A binder for this site on an Actinomycetota transcriptional repressor must cover hydrophobic and aromatic side chains while accommodating charged neighbours of both signs. Burying the former releases water favourably, but burying a charge without a partner is costly. All structures and binding effects here are computed predictions, not measurements.

Target sequence: MSHHSENVPYPEGMATDTHATDIHATVDEQLRRTRQRYTLGRRQLVELLQAAERPVTIPELMDRGATQSQSSLYRNLAILEQCGAVHRLASTDDVARYELTEELSEHHHHLVCTACGRLDDVVLPPTIEKALASAADEALSQQNFIVDSHRFELVGTCEICA

Starting binder, a 64-residue minibinder: SLRAFLRGMNLRELTVLANALLRLEQATRDRGLGDMYMRIQDVTYDVMFEKEVQQLRRNRGEPQ

The predicted pose of the binder on its target:
């Protein structure tokens, strides 16, 4: 009998409240739906993205300890994006950055530094999120547009570039 | 060499070539075309990585 060893440490079901370790079970499920396996390399990427606490570039992933080749990083991030585990984000410097999707982390938005392209996470006040949700209702009402998500960014200068 | 020739191409040219080979491999099931696709994609990723590092160094004000 064969099974994927990377998936064994993460029990399904709850004897207690949900933990951060449920992230790997969720990614494994997402990958299975796209006929992909949750390899050790893909697990390493998920752990690095989780630990980064902001969207990061591929060179930054290598600096943070990614051990797979450049080609493997690009391929595995594309696979994780296709299954819905990772967002690939554009910035003002035309260098892609990557983060875990909202299914795997809390809903947030981004601060964009125009000087260096760095993205940082920001959580908006609930009143602003409610207003954004109302805009989605208006799009449906006025234009028959079904909104699946929204993106909101604050653009400026980060503490390093200031 | 093949690698040196491919590195002389820009990203758009590499992408067009890789996509053409992928389509042809799918139509013919020729593993040699699949292998060539992977080699071209590896060069594409190397070129992308180099450009990204250069851009990040420019963002920090470092010499090229």
């Amino acid at each position: 009998m064969s099974h994927h060893s990377e998936n064994v440490p993460y029990p399904e079901g709850m004897a207690t409240d949900t933990h951060a370790t449920d992230i790997h079970a969720t990614v494994d499920e997402q990958l299975r739906r796209t006929r992909q396996r949750y390899t050790l390399g893909r697990r390493q990427l998920v752990e690095l993205l989780q630990a980064a606490e902001r969207p990061v570039t591929i060179p930054e992933l290598m600096d943070r300890g990614a051990t797979q080749s450049q080609s493997s990083l690009y391929r595995n991030l594309a696979i994780l994006e296709q299954c819905g585990a990772v967002h690939r984000l554009a910035s003002t410097d035309d260098v892609a950055r990557y983060e875990l999707t909202e299914e795997l982390s809390e809903h947030h938005h981004h601060l964009v530094c125009t000087a260096c392209g760095r993205l940082d996470d920001v959580v908006l006040p609930p009143t602003i999120e409610k207003a954004l949700a109302s805009a989605a209702d208006e799009a449906l009402s006025q234009q028959n547009f079904i909104v699946d998500s929204h993106r909101f960014e604050l653009v400026g200068t980060c503490e390093i570039c200031a | 060499s093949l690698r040196a020739f491919l590195r002389g191409m820009n990203l758009r040219e590499l992408t067009v070539l890789a996509n053409a080979l992928l389509r042809l491999e799918q139509a013919t099931r020729d593993r040699g075309l699949g292998d060539m696709y992977m080699r071209i994609q590896d060069v594409t990723y190397d070129v992308m990585f180099e450009k990204e590092v250069q851009q990040l160094r420019r963002n920090r004000g470092e010499p090229q």

The binder initially engages through its third helix. Mutations always refer to the binder, and each mutant is built from, and compared with, the best design so far.

## Mutant 1: N19D, E52D

Introduced together, N19D and E52D are predicted to leave binding about the same. Position 19, in the second helix, has no stable target contact either way. The shorter acid at 52 still touches target V95 but loses its hydrogen bond to target Y74, suggesting that this bond is dispensable. The starting design stays.

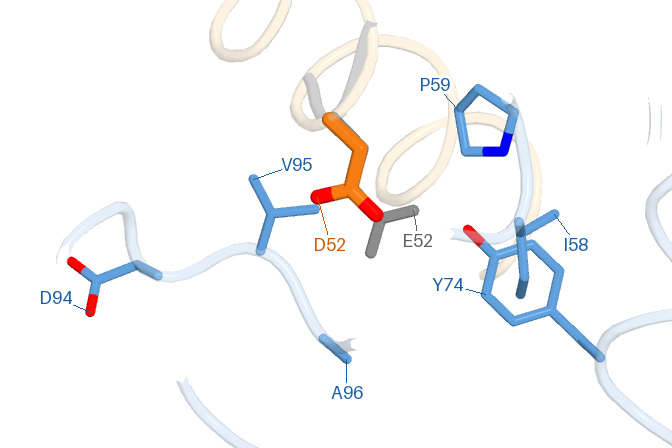
E52D near target Y74 and V95, with the old side chain gray, the new one orange and target residues blue. Here and below, any dashes link polar atoms that lie close in one sampled model; the text goes by what most predictions agree on, which may be fewer bonds.

## Mutant 2: F49I, E52R

With F49I and E52R, predicted binding is strongly disfavoured. The binder's F49 normally nestles among target I58, P59, M62, Q70 and Y74. Isoleucine offers less surface there, while arginine reverses the charge at 52. The model cannot place this mutant reliably, so both explanations are inferences.

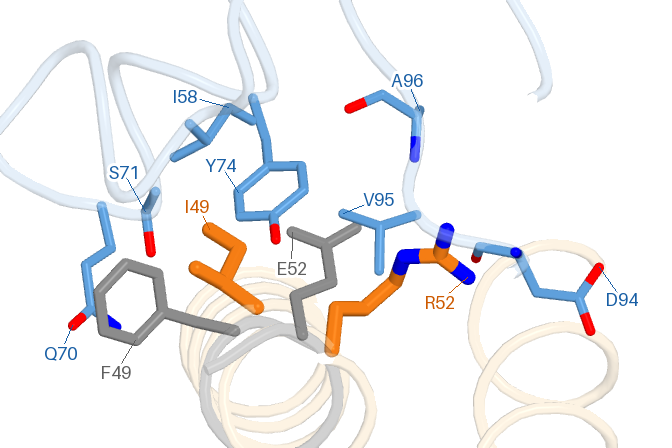
F49I and E52R laid onto the earlier pose, near target I58, Y74 and V95.

## Mutant 3: D42Q, Y45L, L56R

Think of D42Q, Y45L and L56R as a large predicted downgrade, with no dependable binding arrangement. The binder gives up the charge that pairs D42 with target R75, the Y45 ring lying against target S71, Y74 and R75, and the leucine covering target T57 and P59. Any of these could matter.

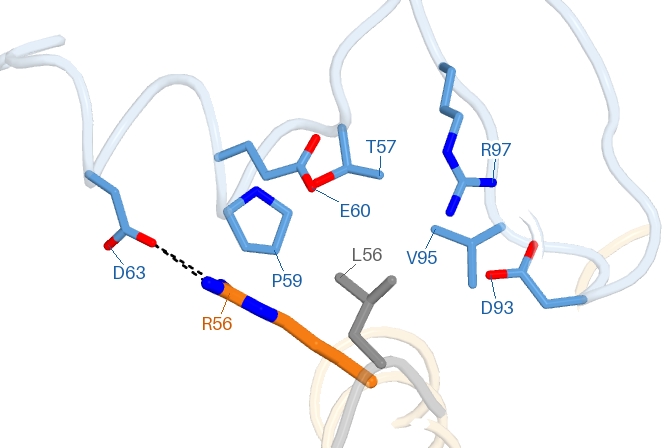
L56R near target T57, P59 and E60.

## Mutant 4: Y45W, F49I, E52R

For Y45W, F49I and E52R, the computed outcome is strongly negative. This is mutant 2 with a larger ring at 45, and its placement remains uncertain. Tryptophan does not rescue the other mutations, though its effect alone is unknown.

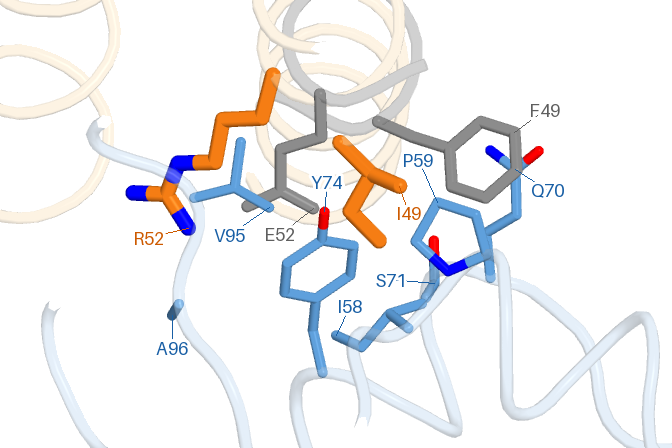
F49I and E52R laid onto the earlier pose, near target P59, Y74 and V95.

## Mutant 5: M48Y, F49R

Engineered into the best design so far, M48Y and F49R greatly loosen predicted binding, leaving no trustworthy pose. Tyrosine replaces a flexible methionine resting against target Y74. Arginine would bring a charge into the largely hydrophobic patch around target I58 and M62, a plausible cost that cannot be separated from M48Y.

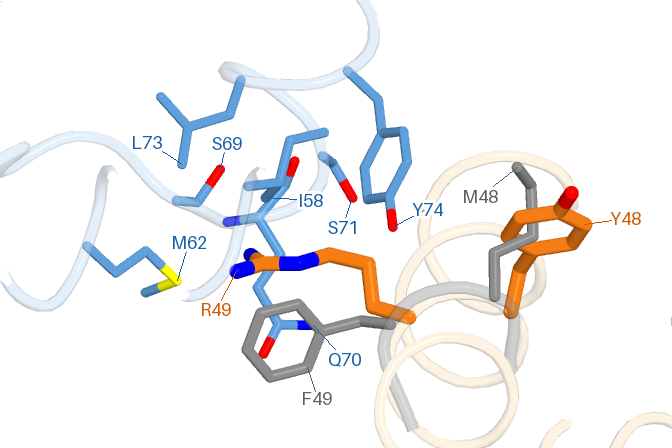
F49R and M48Y laid onto the earlier pose, near target I58, M62 and Y74.

## Mutant 6: M48V, E52L, N59F

Under M48V, E52L and N59F, the interaction is expected to be much weaker, and its geometry is unresolved. Valine shortens the side chain touching target Y74. Leucine and phenylalanine cannot supply the side-chain hydrogen bonds from binder E52 to target Y74, or from binder N59 to target D93 and the C116 backbone.

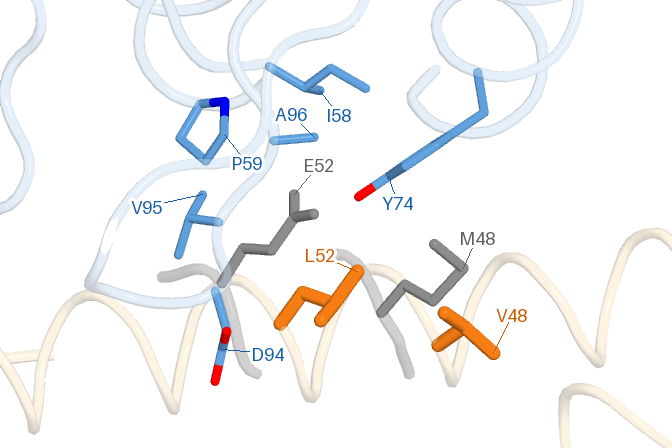
E52L and M48V laid onto the earlier pose, near target Y74 and V95.

## Mutant 7: Y45P, N59D

Count Y45P with N59D as a major setback to predicted binding. No convincing pose emerges, but chemistry suggests reasons. Proline removes the ring beside target Y74 and tends to kink helices, while aspartate replaces a hydrogen-bond donor with a negative charge facing target D93.

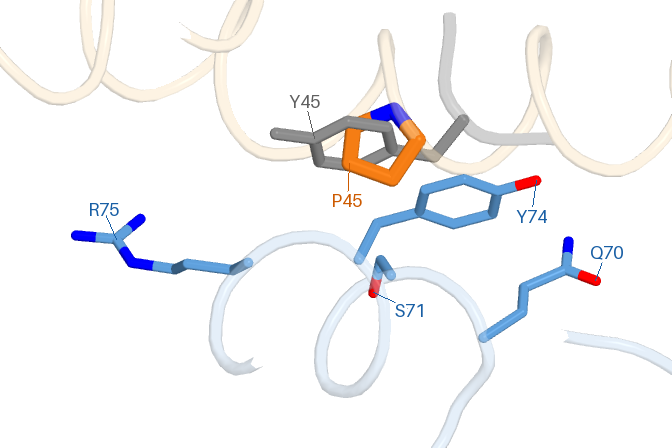
Y45P near target S71, Y74 and R75.

## Mutant 8: E52M, N59Y

Compared with the best design so far, E52M with N59Y is computed to bind far worse. Binder M52 touches target P59 and V95, and binder Y59 touches target A115 and C116, but both positions lose their hydrogen bonds. The binder shifts, and its L56 leaves target T57 and P59. The new packing apparently cannot repay these losses.

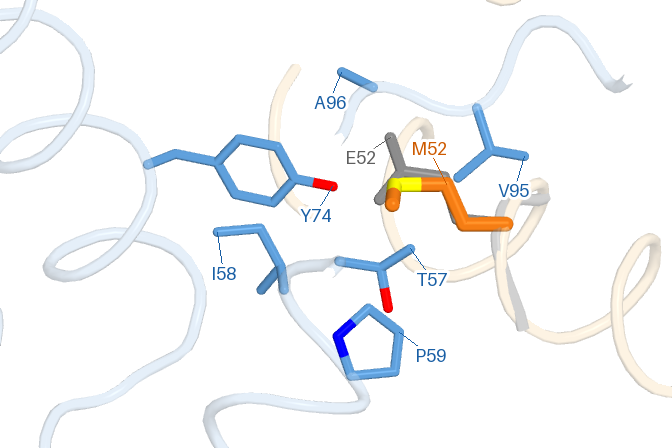
E52M near target P59, Y74 and V95.

## Mutant 9: N19D, M38E, E52D

Together, N19D, M38E and E52D tighten predicted binding. Position 38 exchanges packing against target R75 for a backbone hydrogen bond to it. Binder D19 still has no stable contact, D52 touches target P59 and V95, and binder M48 leaves target Y74.

Only M38E separates this design from mutant 1, so it earns the credit in this background. An acid near target R75 may be electrostatically favourable, although no salt bridge appears. All three mutations are carried forward.

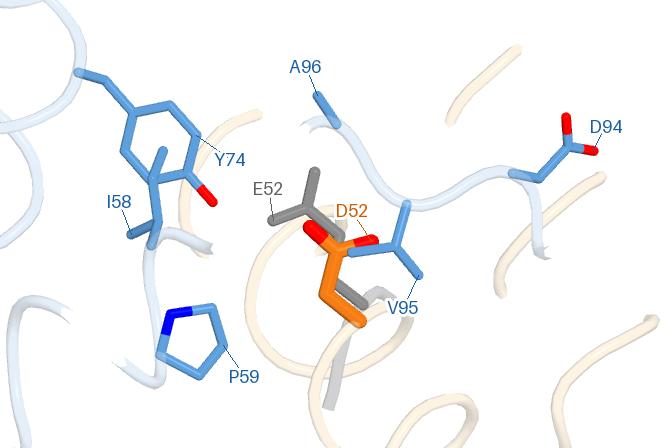
E52D near target P59, Y74 and V95.

## Mutant 10: L6A, L33E

With L6A and L33E, predicted binding is disfavoured. Neither position, in the first and third helices respectively, contacts the target consistently before or after, so contacts do not explain the decline. The leucines may support the binder's own fold. Mutant 9 remains the best design so far.

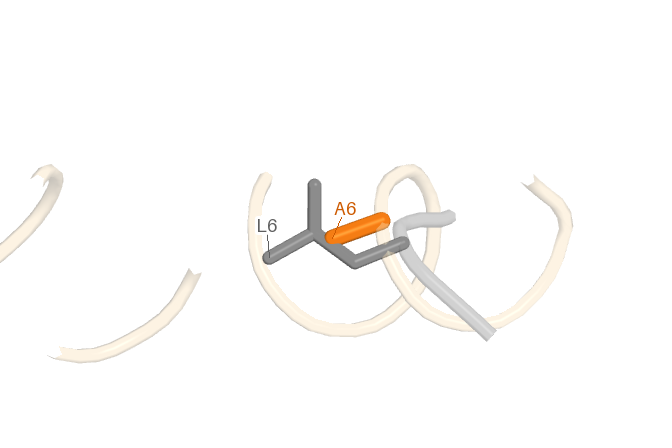
L6A, with no target residue close enough to draw.

## Mutant 11: F49W, L56M

Think of F49W with L56M as a steep downgrade in modelled binding. Tryptophan keeps phenylalanine's partners and adds packing against target Y74, while methionine extends to target E60. Binder M48 and D52 regain contact with target Y74, but binder E38 loses its bond to target R75. The contacts hardly explain so large a drop, and touching more of the target is no guarantee of a better fit.

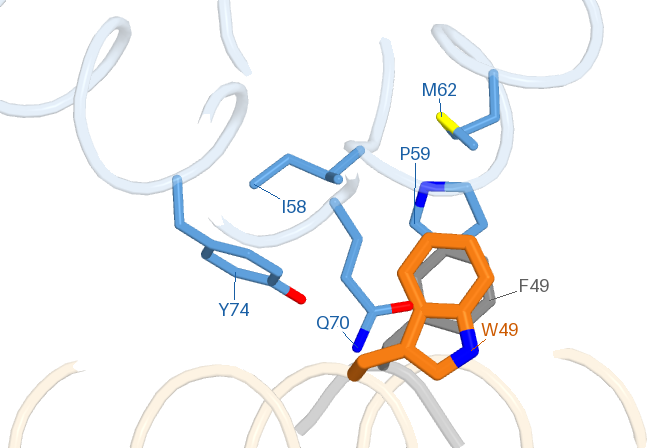
F49W among target I58, P59, M62, Q70 and Y74.

## Mutant 12: Y45L, L56A

The computed result for Y45L and L56A is strongly negative. Binder L45 still meets target S71, Y74 and R75, but A56 no longer holds target T57 and P59, and the binder adopts a different pose. Losing the flat ring, the leucine's reach or both could unseat the helix.

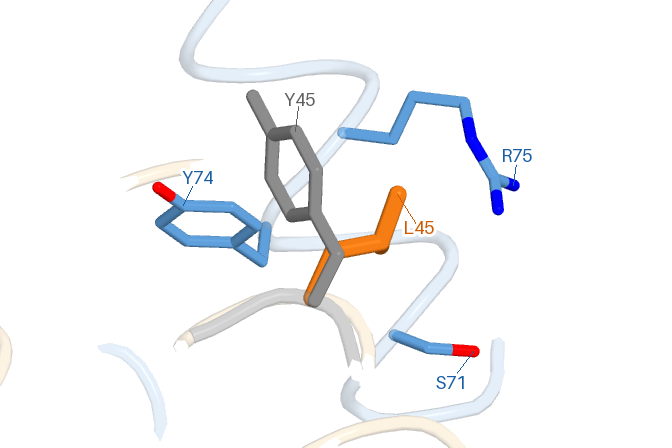
Y45L near target S71, Y74 and R75, with the old binder laid onto the new pose.

## Mutant 13: F49R, D52M, V53T

Built into the best design so far, F49R, D52M and V53T sharply weaken predicted binding, and the docking becomes unreliable. Arginine again replaces the central phenylalanine, methionine removes the acid beside target V95, and threonine adds a hydroxyl where valine touched target P59. The hydrophobic patch plausibly suffers from the added polarity.

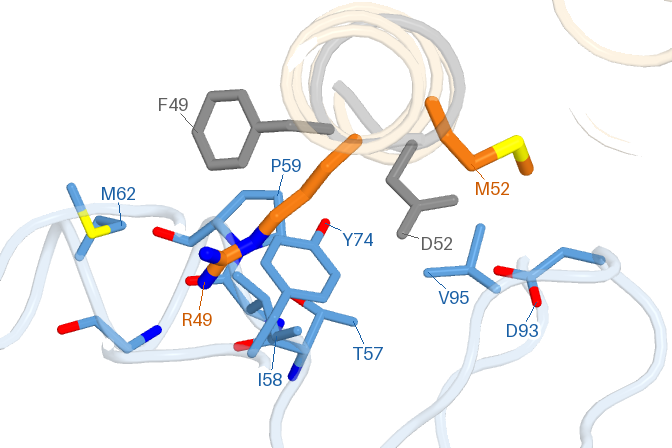
F49R and D52M laid onto the earlier pose, near target I58, P59, Y74 and V95.

## Mutant 14: R3A, L21A

Under R3A and L21A, the predicted interaction is favoured. Binder R3 only grazed target Q70, L21 had no stable contact, and neither alanine has one. The gains lie along the binder's second helix: L11 meets target D94 and V95, and D19 forms a salt bridge with target R88. Meanwhile, binder E38 loses its bond to target R75, and binder V53 leaves target P59.

Smaller side chains may let the helices settle differently, though neither mutation can be credited alone. Both are carried forward.

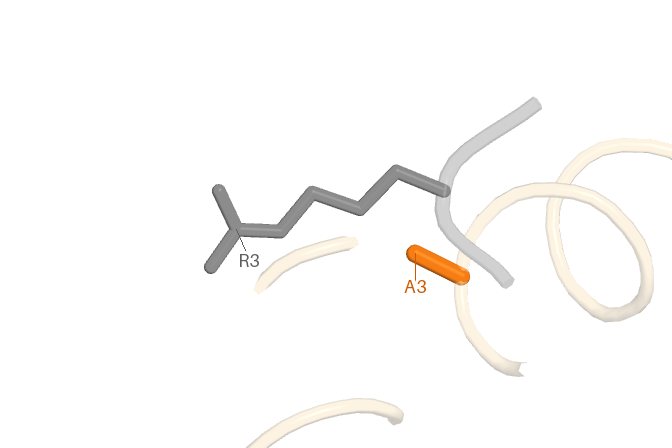
R3A with the old binder laid onto the new pose and no target residue close enough to draw.

## Mutant 15: L22P, D42L, F49E

Regard L22P, D42L and F49E as a severe predicted loss, with no credible placement. Proline may distort the second helix where L22 touched target A78 and I79. Leucine cannot form the salt bridge to target R75, and glutamate brings charge to the hydrophobic patch.

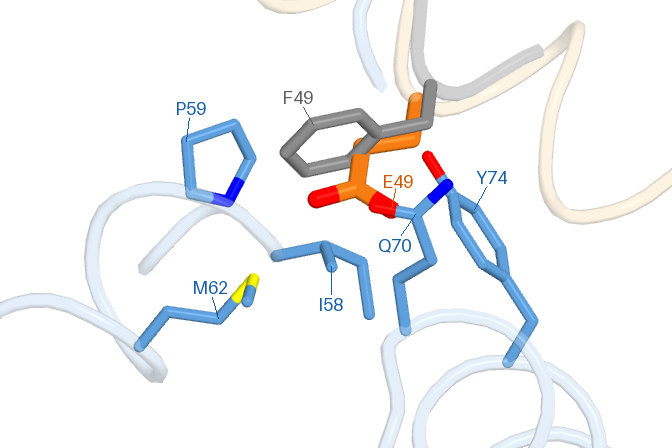
F49E laid onto the earlier pose, near target I58, P59, M62 and Y74.

## Mutant 16: Y45D, Q55R

Computed against the best design so far, Y45D with Q55R is strongly negative for binding, and its pose is uncertain. Aspartate could in principle pair with target R75, and arginine with target D93. That prospect apparently does not compensate for replacing the binder's Y45 ring and the Q55 that rested against target D93 and V95.

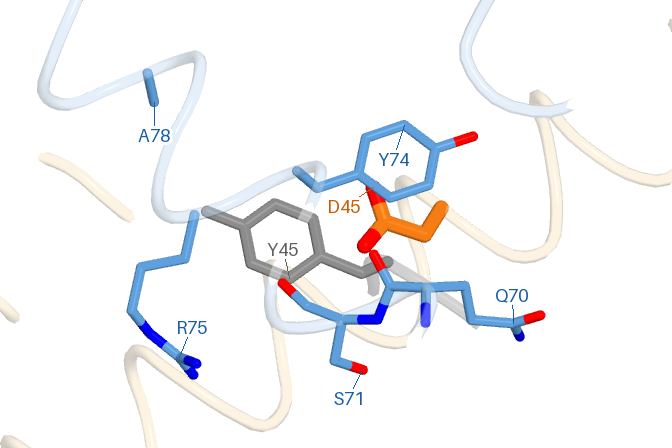
Y45D laid onto the earlier pose, near target S71, Y74 and R75.

## What the predictions favour

The best design overall is mutant 14, carrying R3A, N19D, L21A, M38E and E52D. Its modelled interface is confident, and its predicted binding far exceeds that of the starting design.

Final binder: SLAAFLRGMNLRELTVLADAALRLEQATRDRGLGDMYERIQDVTYDVMFEKDVQQLRRNRGEPQ

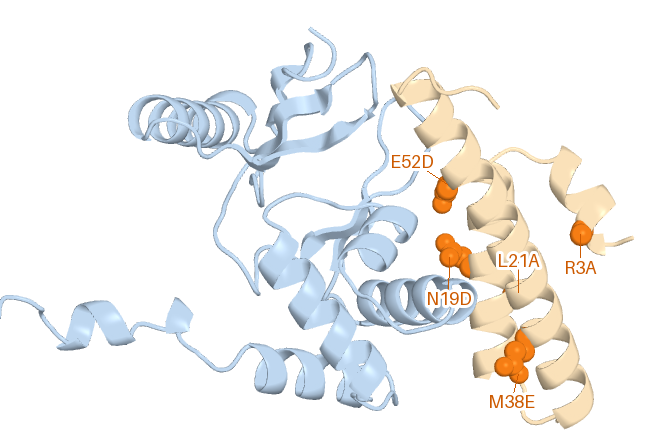
The final complex, with the target pale blue, the binder pale orange and side chains that differ from the start as orange spheres.

The predictions favour a third helix that presents tyrosine at 45 against target Y74 and R75, phenylalanine at 49 against target I58, P59 and M62, and leucine at 56 over target T57 and P59. Polar binder residues surround these: Q41 and D42 for target R75, D46 for target Q70, a short acid at 52 for target Y74, and N59 for target D93 and C116.

The binder's second helix broadens the interface. Its L11 and L22 supply packing, D19 and R12 pair with target R88 and D94 respectively, and Q26 hydrogen-bonds to target Q82.

Because mutations came in groups, the cautions are provisional. The predictions argue against charge or altered bulk at binder position 49, losing the ring at 45, shrinking 56, large aromatics at 59 and prolines within helices. They also favour care with leucines 6 and 33, even though neither holds the target directly.